# Editing a nanobody against Turicibacter cupin

The target is a cupin from Turicibacter.

Target sequence: MSEQNQFYKLKSLNEAQRVIASNSKFRTVYFKFDVGRGLPKHSHNGYATIYVIKGEIGMSFSDGQSYELLTGDFLSFDARVEHDVLATLESEILVTISESLD

Starting nanobody, numbered sequentially rather than by an antibody scheme: QVQLVESGGGLAQAGGSLRLSCAASGRTSSIYYMAWFRQPPGKEREFVAAGGWDTGVTYYADSVKGRFTISRDNAKNTVYLQMNSLKPEDTAVYYCAAIVPSGGSGYFWKLYWGQGTQVTVSS

Backbone model:
Amino acid sequence: MSEQNQFYKLKSLNEAQRVIASNSKFRTVYFKFDVGRGLPKHSHNGYATIYVIKGEIGMSFSDGQSYELLTGDFLSFDARVEHDVLATLESEILVTISESLD
Amino acid sequence: QVQLVESGGGLAQAGGSLRLSCAASGRTSSIYYMAWFRQPPGKEREFVAAGGWDTGVTYYADSVKGRFTISRDNAKNTVYLQMNSLKPEDTAVYYCAAIVPSGGSGYFWKLYWGQGTQVTVSS
């Protein structure tokens, strides 16, 4: 049996977090954060993207880089560098994470 | 547990300055961000500024950029909000918050709140 397609109406989700795609190559997770919430410092042995559906987040990386991402902004990054996400407004984001490089 | 005590609020004239302080105690080594929020009369609490406890990264709401500065005194476990060029719109109760990674692996933020300090800016 091949992998089945998955369809989500993201506007209809009432969950703070939902894995919306998961396969042998990548995982995509929907997050909803109240202001002041987010994802504490972490890393993953792979590459990632983050897309801001709505709101505003700060991302800071252990190499000293930081970004303010607004509604509609997209960031592609090396997830091996430790990073965190802080919501500075109520926010909804999509995070796609590649398969582990090991 | 983290306990937070704000001070430095009060009455200011438009164009004036105030400096808020937030003294942290308890398990302060767990703090990752310190932040300031405010609740204007009749409105919901809104973000003002955040600073990384050890990283020095700062974030500011657009409405305060260039006027407010968050800073930390590492020796005193105290964070400050320097508020310059105050406007009547800055009138609010200002809350300090400590943002701490929590959960088994530290995979979500938990917030600890101070009691708040009133700032009133008259025209």

All structures and outcomes here are computed, so every statement about binding is a prediction rather than a measurement.

## Design 1: Y59->Q

Y59->Q, in CDR2, is predicted to bind far worse than the starting sequence, which remains the baseline. The tyrosine lies against target G58, E68 and L86 and hydrogen bonds to the backbone of target M59. With glutamine, no reliable pose emerges. Glutamine can still hydrogen bond, so the loss probably reflects the ring's reach and its flat surface against these strands.

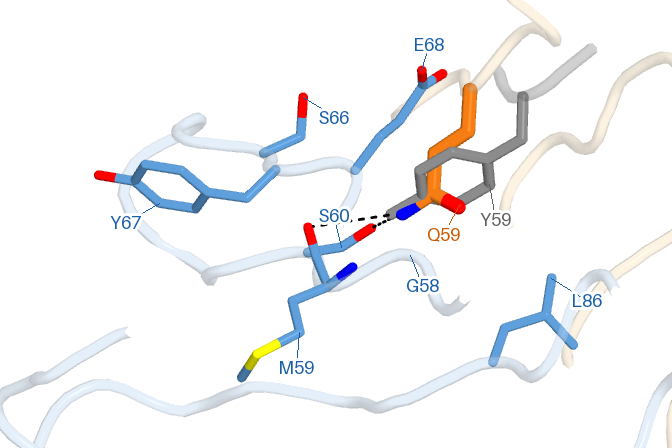
Y59->Q near target G58, M59, E68 and L86, with the old side chain gray, the new one orange and target residues blue. Each close-up shows one of several predicted models, with close polar atoms joined by dashes; some don't hold up in repeat predictions, and the text doesn't count them.

## Design 2: V57->T/F108->L

V57->T/F108->L is expected to reduce affinity sharply and is dropped. In the baseline, V57 in CDR2 only grazes target S60 and S66, while F108 in CDR3 brushes target G38 and P40. The variant has no dependable pose, a result that such light contacts do not explain.

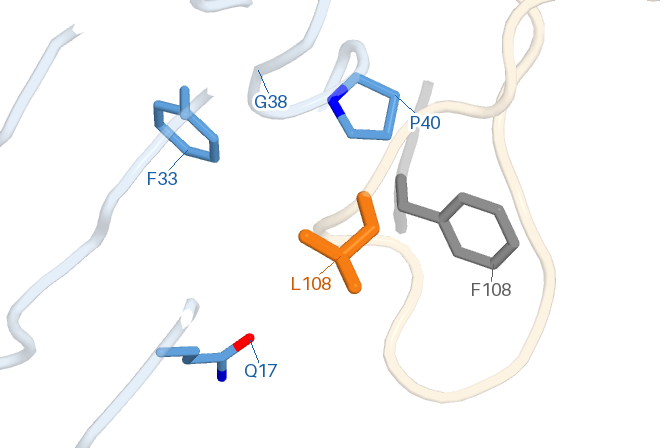
F108->L beside target Q17, F33, G38 and P40.

## Design 3: Y32->E/G106->F/Y107->F/F108->L

Y32->E/G106->F/Y107->F/F108->L is predicted to diminish binding, so the baseline stands. Y32 in CDR1 rests against target K41 and D84 and hydrogen bonds to the latter. Glutamate gives up those contacts and sits near the like charge of D84. In CDR3, F106 gains contact with target Q17, while F107 and L108 stay marginal around target G38 and P40. The decline cannot be assigned to any one edit.

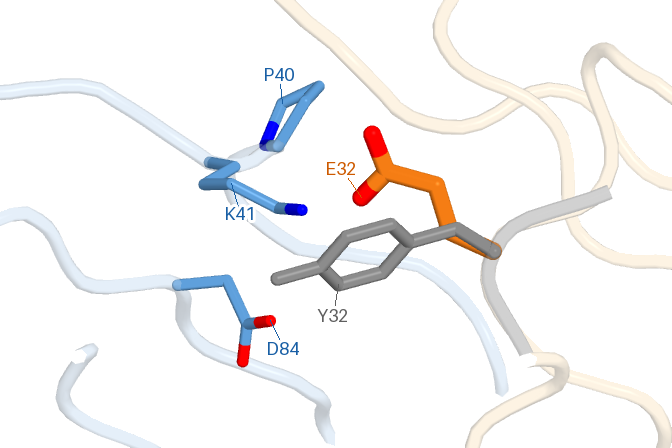
Y32->E with target P40, K41 and D84.

## Design 4: Y32->K/Y33->R/V57->T/F108->P

With Y32->K/Y33->R/V57->T/F108->P, the nanobody is predicted to bind much worse, and the edits are discarded. Y33 in CDR1 normally hydrogen bonds to target S60 and D84 and lies against D84 and L86. Positive side chains might seem suited to an aspartate, but the variant cannot be placed reliably. Losing both CDR1 rings is a plausible cause, though the other edits may contribute.

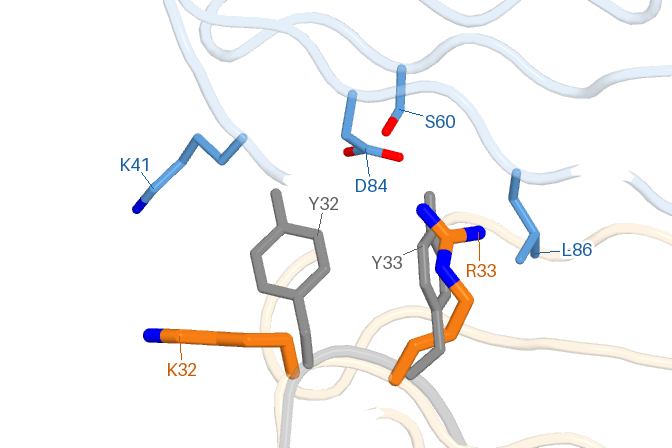
Y33->R and Y32->K, overlaid on the baseline pose, near target K41, S60, D84 and L86.

## Design 5: Y33->V/G106->Y

Y33->V/G106->Y is predicted to destabilize the complex severely and is not kept. Valine lacks the hydroxyl that links Y33 to target S60 and D84. Meanwhile, a bulky tyrosine replaces a CDR3 glycine that only skims target P40. Either change could account for the lack of a credible pose.

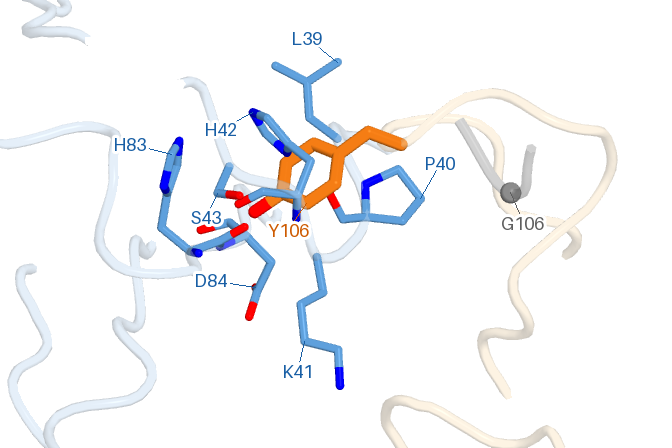
G106->Y, overlaid on the baseline pose, beside target L39, P40, K41 and D84.

## Design 6: Y32->I/Y59->D

A large drop in affinity is expected for Y32->I/Y59->D, leaving the baseline unchanged. Isoleucine cannot make Y32's hydrogen bond to target D84. Aspartate removes the Y59 ring and would bring negative charge toward target E68. No trustworthy pose results, which fits the sensitivity of binder position 59 in design 1.

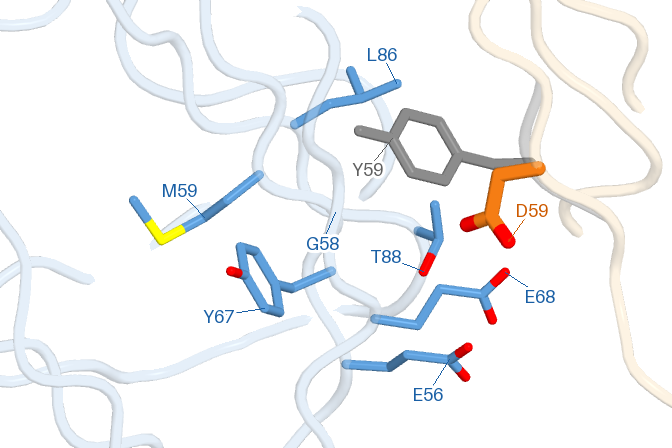
Y59->D, overlaid on the baseline pose, near target E56, G58, E68 and L86.

## Design 7: Y59->N/I99->L/G106->S/Y107->F

Y59->N/I99->L/G106->S/Y107->F is predicted to bind far worse and is set aside. The edited CDR3 residues have only faint baseline contacts: I99 with target G36 and L86, and G106 and Y107 around target P40. The placement is again uncertain. Asparagine, another small polar substitute for Y59, is the likeliest cause, although it is not tested alone.

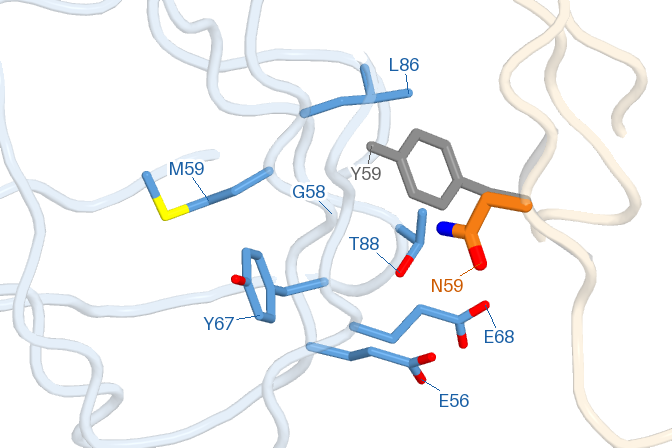
Y59->N, overlaid on the baseline pose, with target G58, M59, E68 and L86.

## Design 8: A50->Y/L111->T

A50->Y/L111->T is predicted to diminish binding greatly, and neither edit is retained. A50 in CDR2 just reaches target L86, where a tyrosine may not have room. L111 in CDR3 covers target G36 and R37, and threonine offers less nonpolar surface for that. Without a reliable pose, both explanations remain tentative.

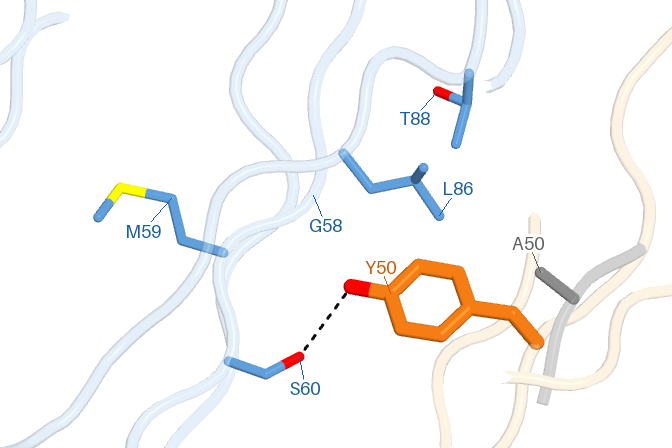
A50->Y near target G58, S60, L86 and T88.

## Design 9: Y32->D/S105->N

Y32->D/S105->N is predicted to boost binding and becomes the baseline. D32 gives up the tyrosine's contacts with target K41 and D84 and only grazes P40. CDR3 position 105 has no lasting target contact before or after.

Elsewhere, binder Y59 gains contact with target T88, and binder W109 settles against V85 and L86. However, the hydrogen bonds from Y33 to target S60 and from W109 to the V85 backbone disappear, as does binder P101's contact with P40. This mixed exchange does not clearly explain the gain, but it shows that Y32 is replaceable.

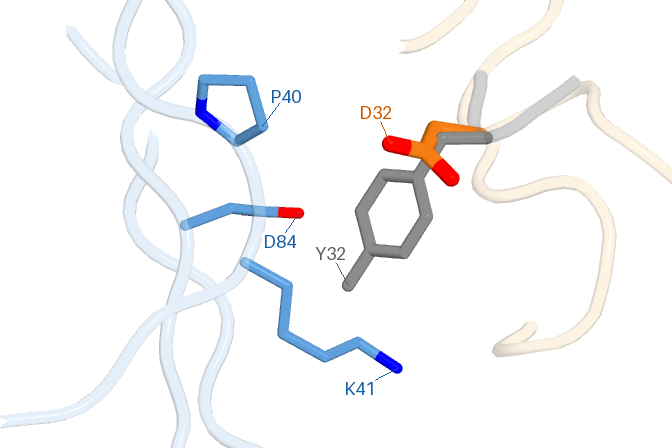
Y32->D beside target P40, K41 and D84.

## Design 10: F108->D/W109->K

F108->D/W109->K, in CDR3, is expected to enhance affinity and is carried forward. Where F108 only brushed target P40, D108 forms a salt bridge with target R37. K109 keeps the tryptophan's backbone hydrogen bond to R37 and its contacts with target R37, G38, P40 and L86. It adds a backbone-to-backbone hydrogen bond with G38 and a salt bridge with D84.

Binder Y33 also regains its bond to target S60, though D32 now lies near the like charge of D84. Charge complementarity probably drives the gain, with the lysine's long aliphatic stem replacing part of the ring's surface. The two edits share the credit.

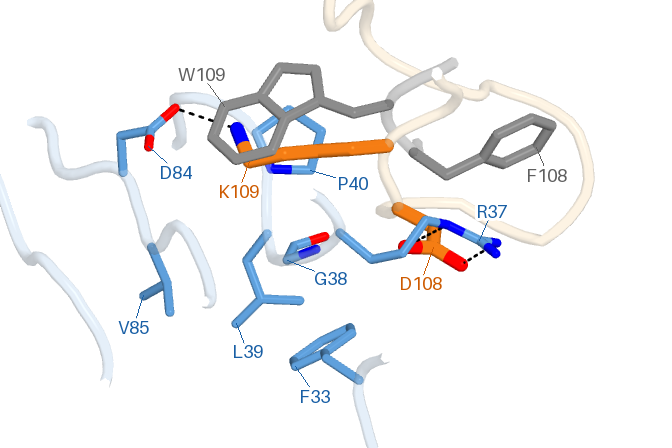
W109->K and F108->D with target R37, G38, P40 and D84.

## Design 11: Y33->E/Y107->P

Y33->E/Y107->P is predicted to destabilize the complex substantially, so design 10 stays the baseline. Glutamate would put a negative charge where Y33 hydrogen bonds to target D84. Proline removes a ring that skims target G38, L39 and P40, and it constrains the CDR3 backbone. As with the earlier designs that replace Y33, no convincing pose is found.

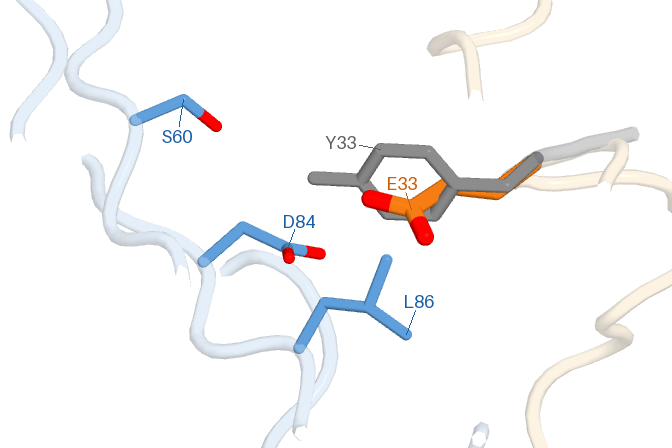
Y33->E, overlaid on the baseline pose, near target S60, D84 and L86.

## Design 12: D32->H/G56->D/S102->D/G106->P

D32->H/G56->D/S102->D/G106->P is predicted to bind better and takes over as the baseline. H32 rests against target K41 and removes the like-charge pairing with D84. D56 in CDR2 and D102 in CDR3 make no persistent target contact, and P106 only grazes target P40.

Binder Y107 now lies against target Q17, and K109 adds a hydrogen bond to the backbone of target L39. Proline may steady CDR3 in a useful shape, but no edit is isolated.

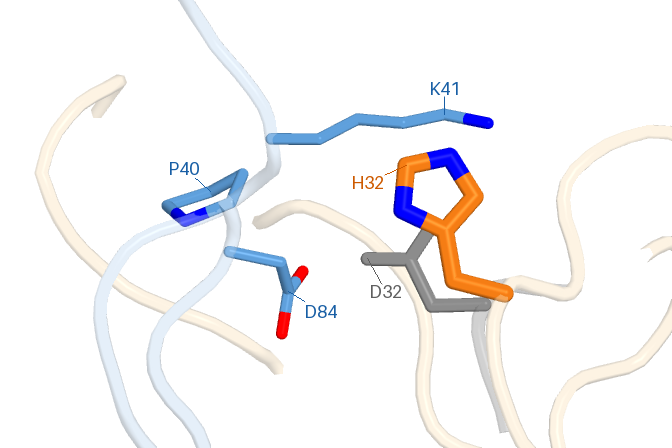
D32->H with target P40, K41 and D84.

## Design 13: I99->F/L111->I

I99->F/L111->I is expected to reduce affinity greatly and is not adopted. In the baseline, I99 fits against target G36 and L86, and L111 against G36 and R37. Both replacements are hydrophobic, yet no reliable pose remains. Shape may therefore matter around G36, since phenylalanine is bulkier and isoleucine branches closer to the backbone.

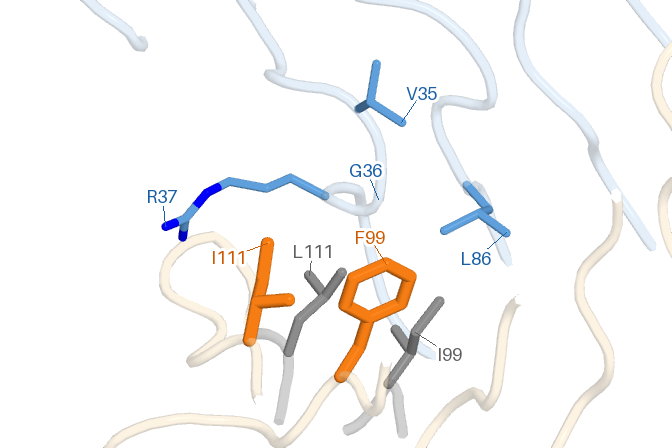
I99->F and L111->I beside target V35, G36, R37 and L86.

## Design 14: Y107->S/L111->I

For Y107->S/L111->I, binding is predicted to be much worse, and the baseline holds. Y107 lies against target Q17 and F31, whereas serine only brushes R37. I111 touches target V35 instead of G36 and R37. The whole pose shifts: binder V57 and Y59 find new contacts, but H32 leaves target K41, and Y33 loses its bond to S60 and its packing against D84.

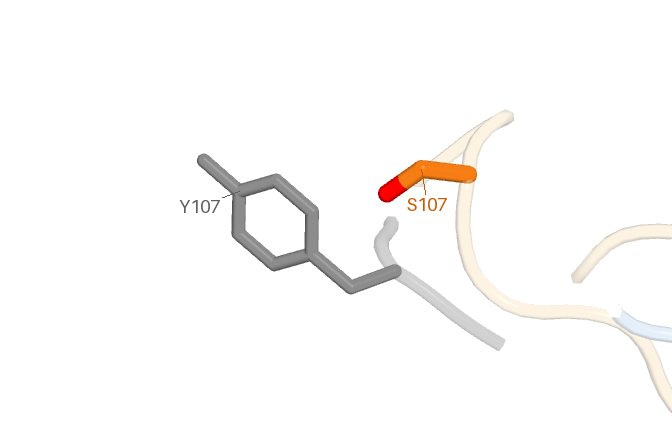
Y107->S, with the previous binder overlaid on the new pose and no target residue near enough to draw.

## Design 15: Y107->S

Y107->S alone is predicted to diminish binding sharply and is also dropped. Serine makes no lasting target contact, and the pose moves again. The links from binder H32 to target K41, Y33 to S60 and Y59 to the M59 backbone are lost, though Y59 finds other contacts. The Y107 ring, resting on target Q17 and F31, appears to hold the nanobody in register. Its loss could be enough to explain design 14.

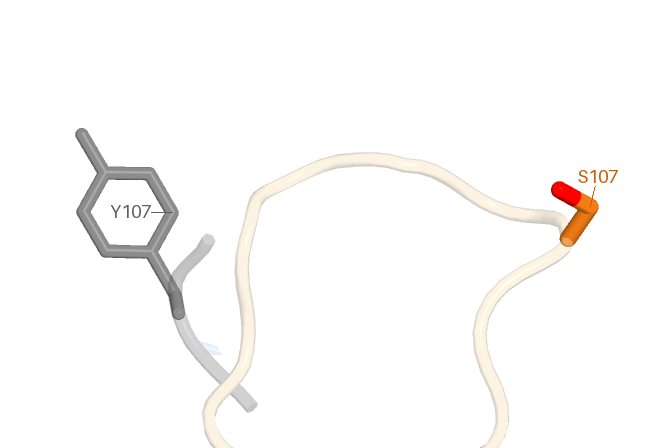
Y107->S, with the previous binder overlaid on the new pose and no target residue within drawing range.

## Design 16: P106->A/L111->F

P106->A/L111->F is predicted to destabilize the complex markedly, so design 12 remains the baseline. P106 has only slight contact with target P40, but alanine could loosen the loop. Phenylalanine may be too large for L111's place against target G36 and R37. The variant gives no dependable pose to distinguish these possibilities.

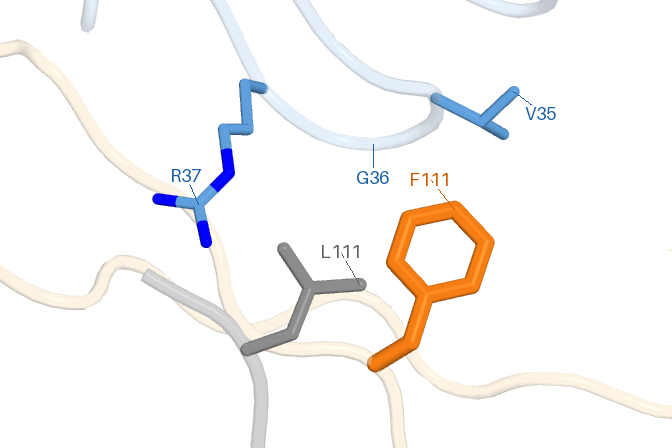
L111->F near target V35, G36 and R37.

## Design 17: D108->L

D108->L is expected to reduce affinity by a wide margin and is discarded. Leucine keeps the contact with target F33 but cannot form the salt bridge with R37. Binder H32 also loses target K41, and K109 loses its bond to the L39 backbone. This single edit suggests that the charge at binder position 108 matters more than added hydrophobic surface.

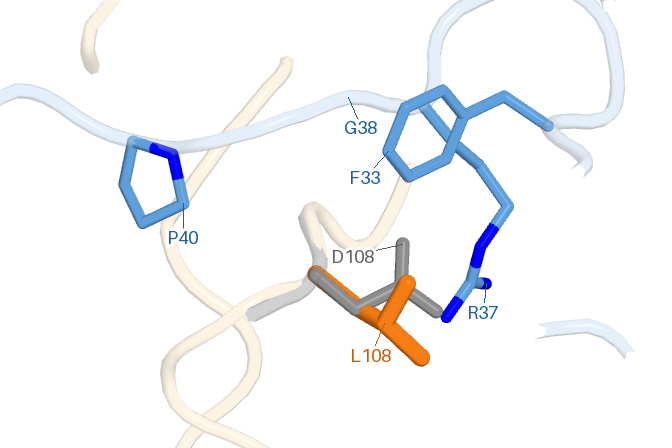
D108->L with target F33, R37, G38 and P40.

## Design 18: H32->E

H32->E is predicted to stabilize the complex and becomes the baseline. Histidine rested against target K41, while glutamate lies against P40 and hydrogen bonds to the K41 backbone. Binder V57 gains contact with target S66, Y59 adds a hydrogen bond to S60, and K109 settles against L39. These gains apparently outweigh the like charge of nearby target D84. Glutamate also appeared here in design 3, so that decline probably reflects its companion edits or the different background.

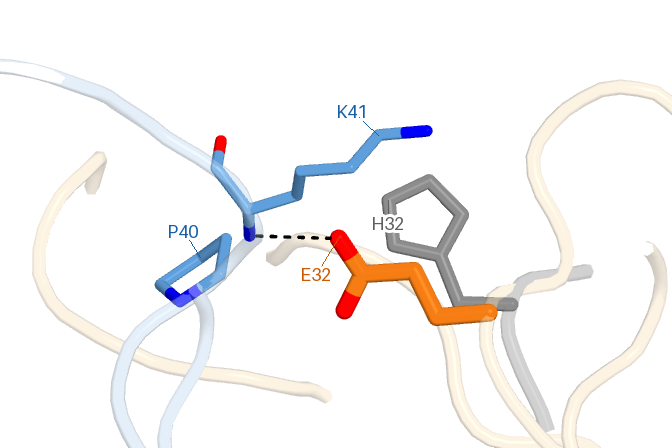
H32->E beside target P40 and K41.

## What this target wants from a binder

Design 18 is the best overall and is predicted to bind far better than the start, with a confidently modelled interface. It carries Y32->E/G56->D/S102->D/S105->N/G106->P/F108->D/W109->K.

Final sequence: QVQLVESGGGLAQAGGSLRLSCAASGRTSSIEYMAWFRQPPGKEREFVAAGGWDTDVTYYADSVKGRFTISRDNAKNTVYLQMNSLKPEDTAVYYCAAIVPDGGNPYDKKLYWGQGTQVTVSS

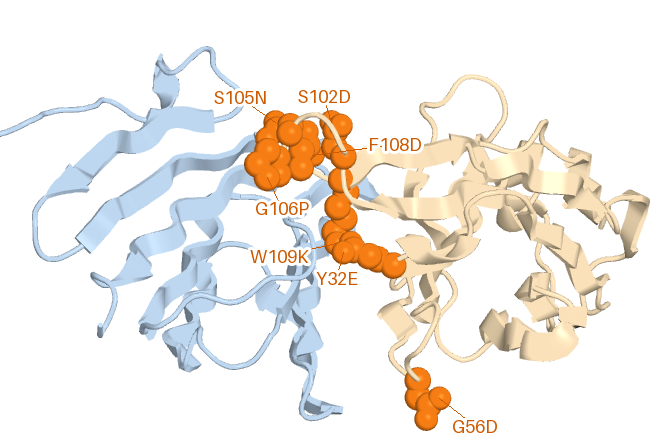
The final complex, with the target pale blue, the binder pale orange and side chains that differ from the start as orange spheres.

The predictions favor complementary charges in CDR3: an acid at binder position 108 for target R37, and a lysine at 109 that reaches target D84 while hydrogen bonding to the R37–L39 backbone.

They also favor tyrosines at binder positions 33, 59 and 107. Y33 engages target S60, D84 and L86, Y59 spans G58 to S60 along with E68 and L86, and Y107 covers Q17 and F31. The evidence for Y59 and Y107 includes single edits, whereas Y33 is only replaced in combinations. Binder position 32 is more permissive, with glutamate preferred over histidine next to target P40 and K41.

Aliphatic I99 and L111 appear to suit the surface around target G36, and V57 the patch at S60 and S66, although none is tested alone. In the binder framework, F37 and F47 cover target V35, and K65 forms a salt bridge with E68.

The predictions argue against small polar replacements for Y59 or Y107 and against leucine in place of D108. More tentatively, they disfavor replacing Y33 or adding bulk at binder positions 50, 99 and 111.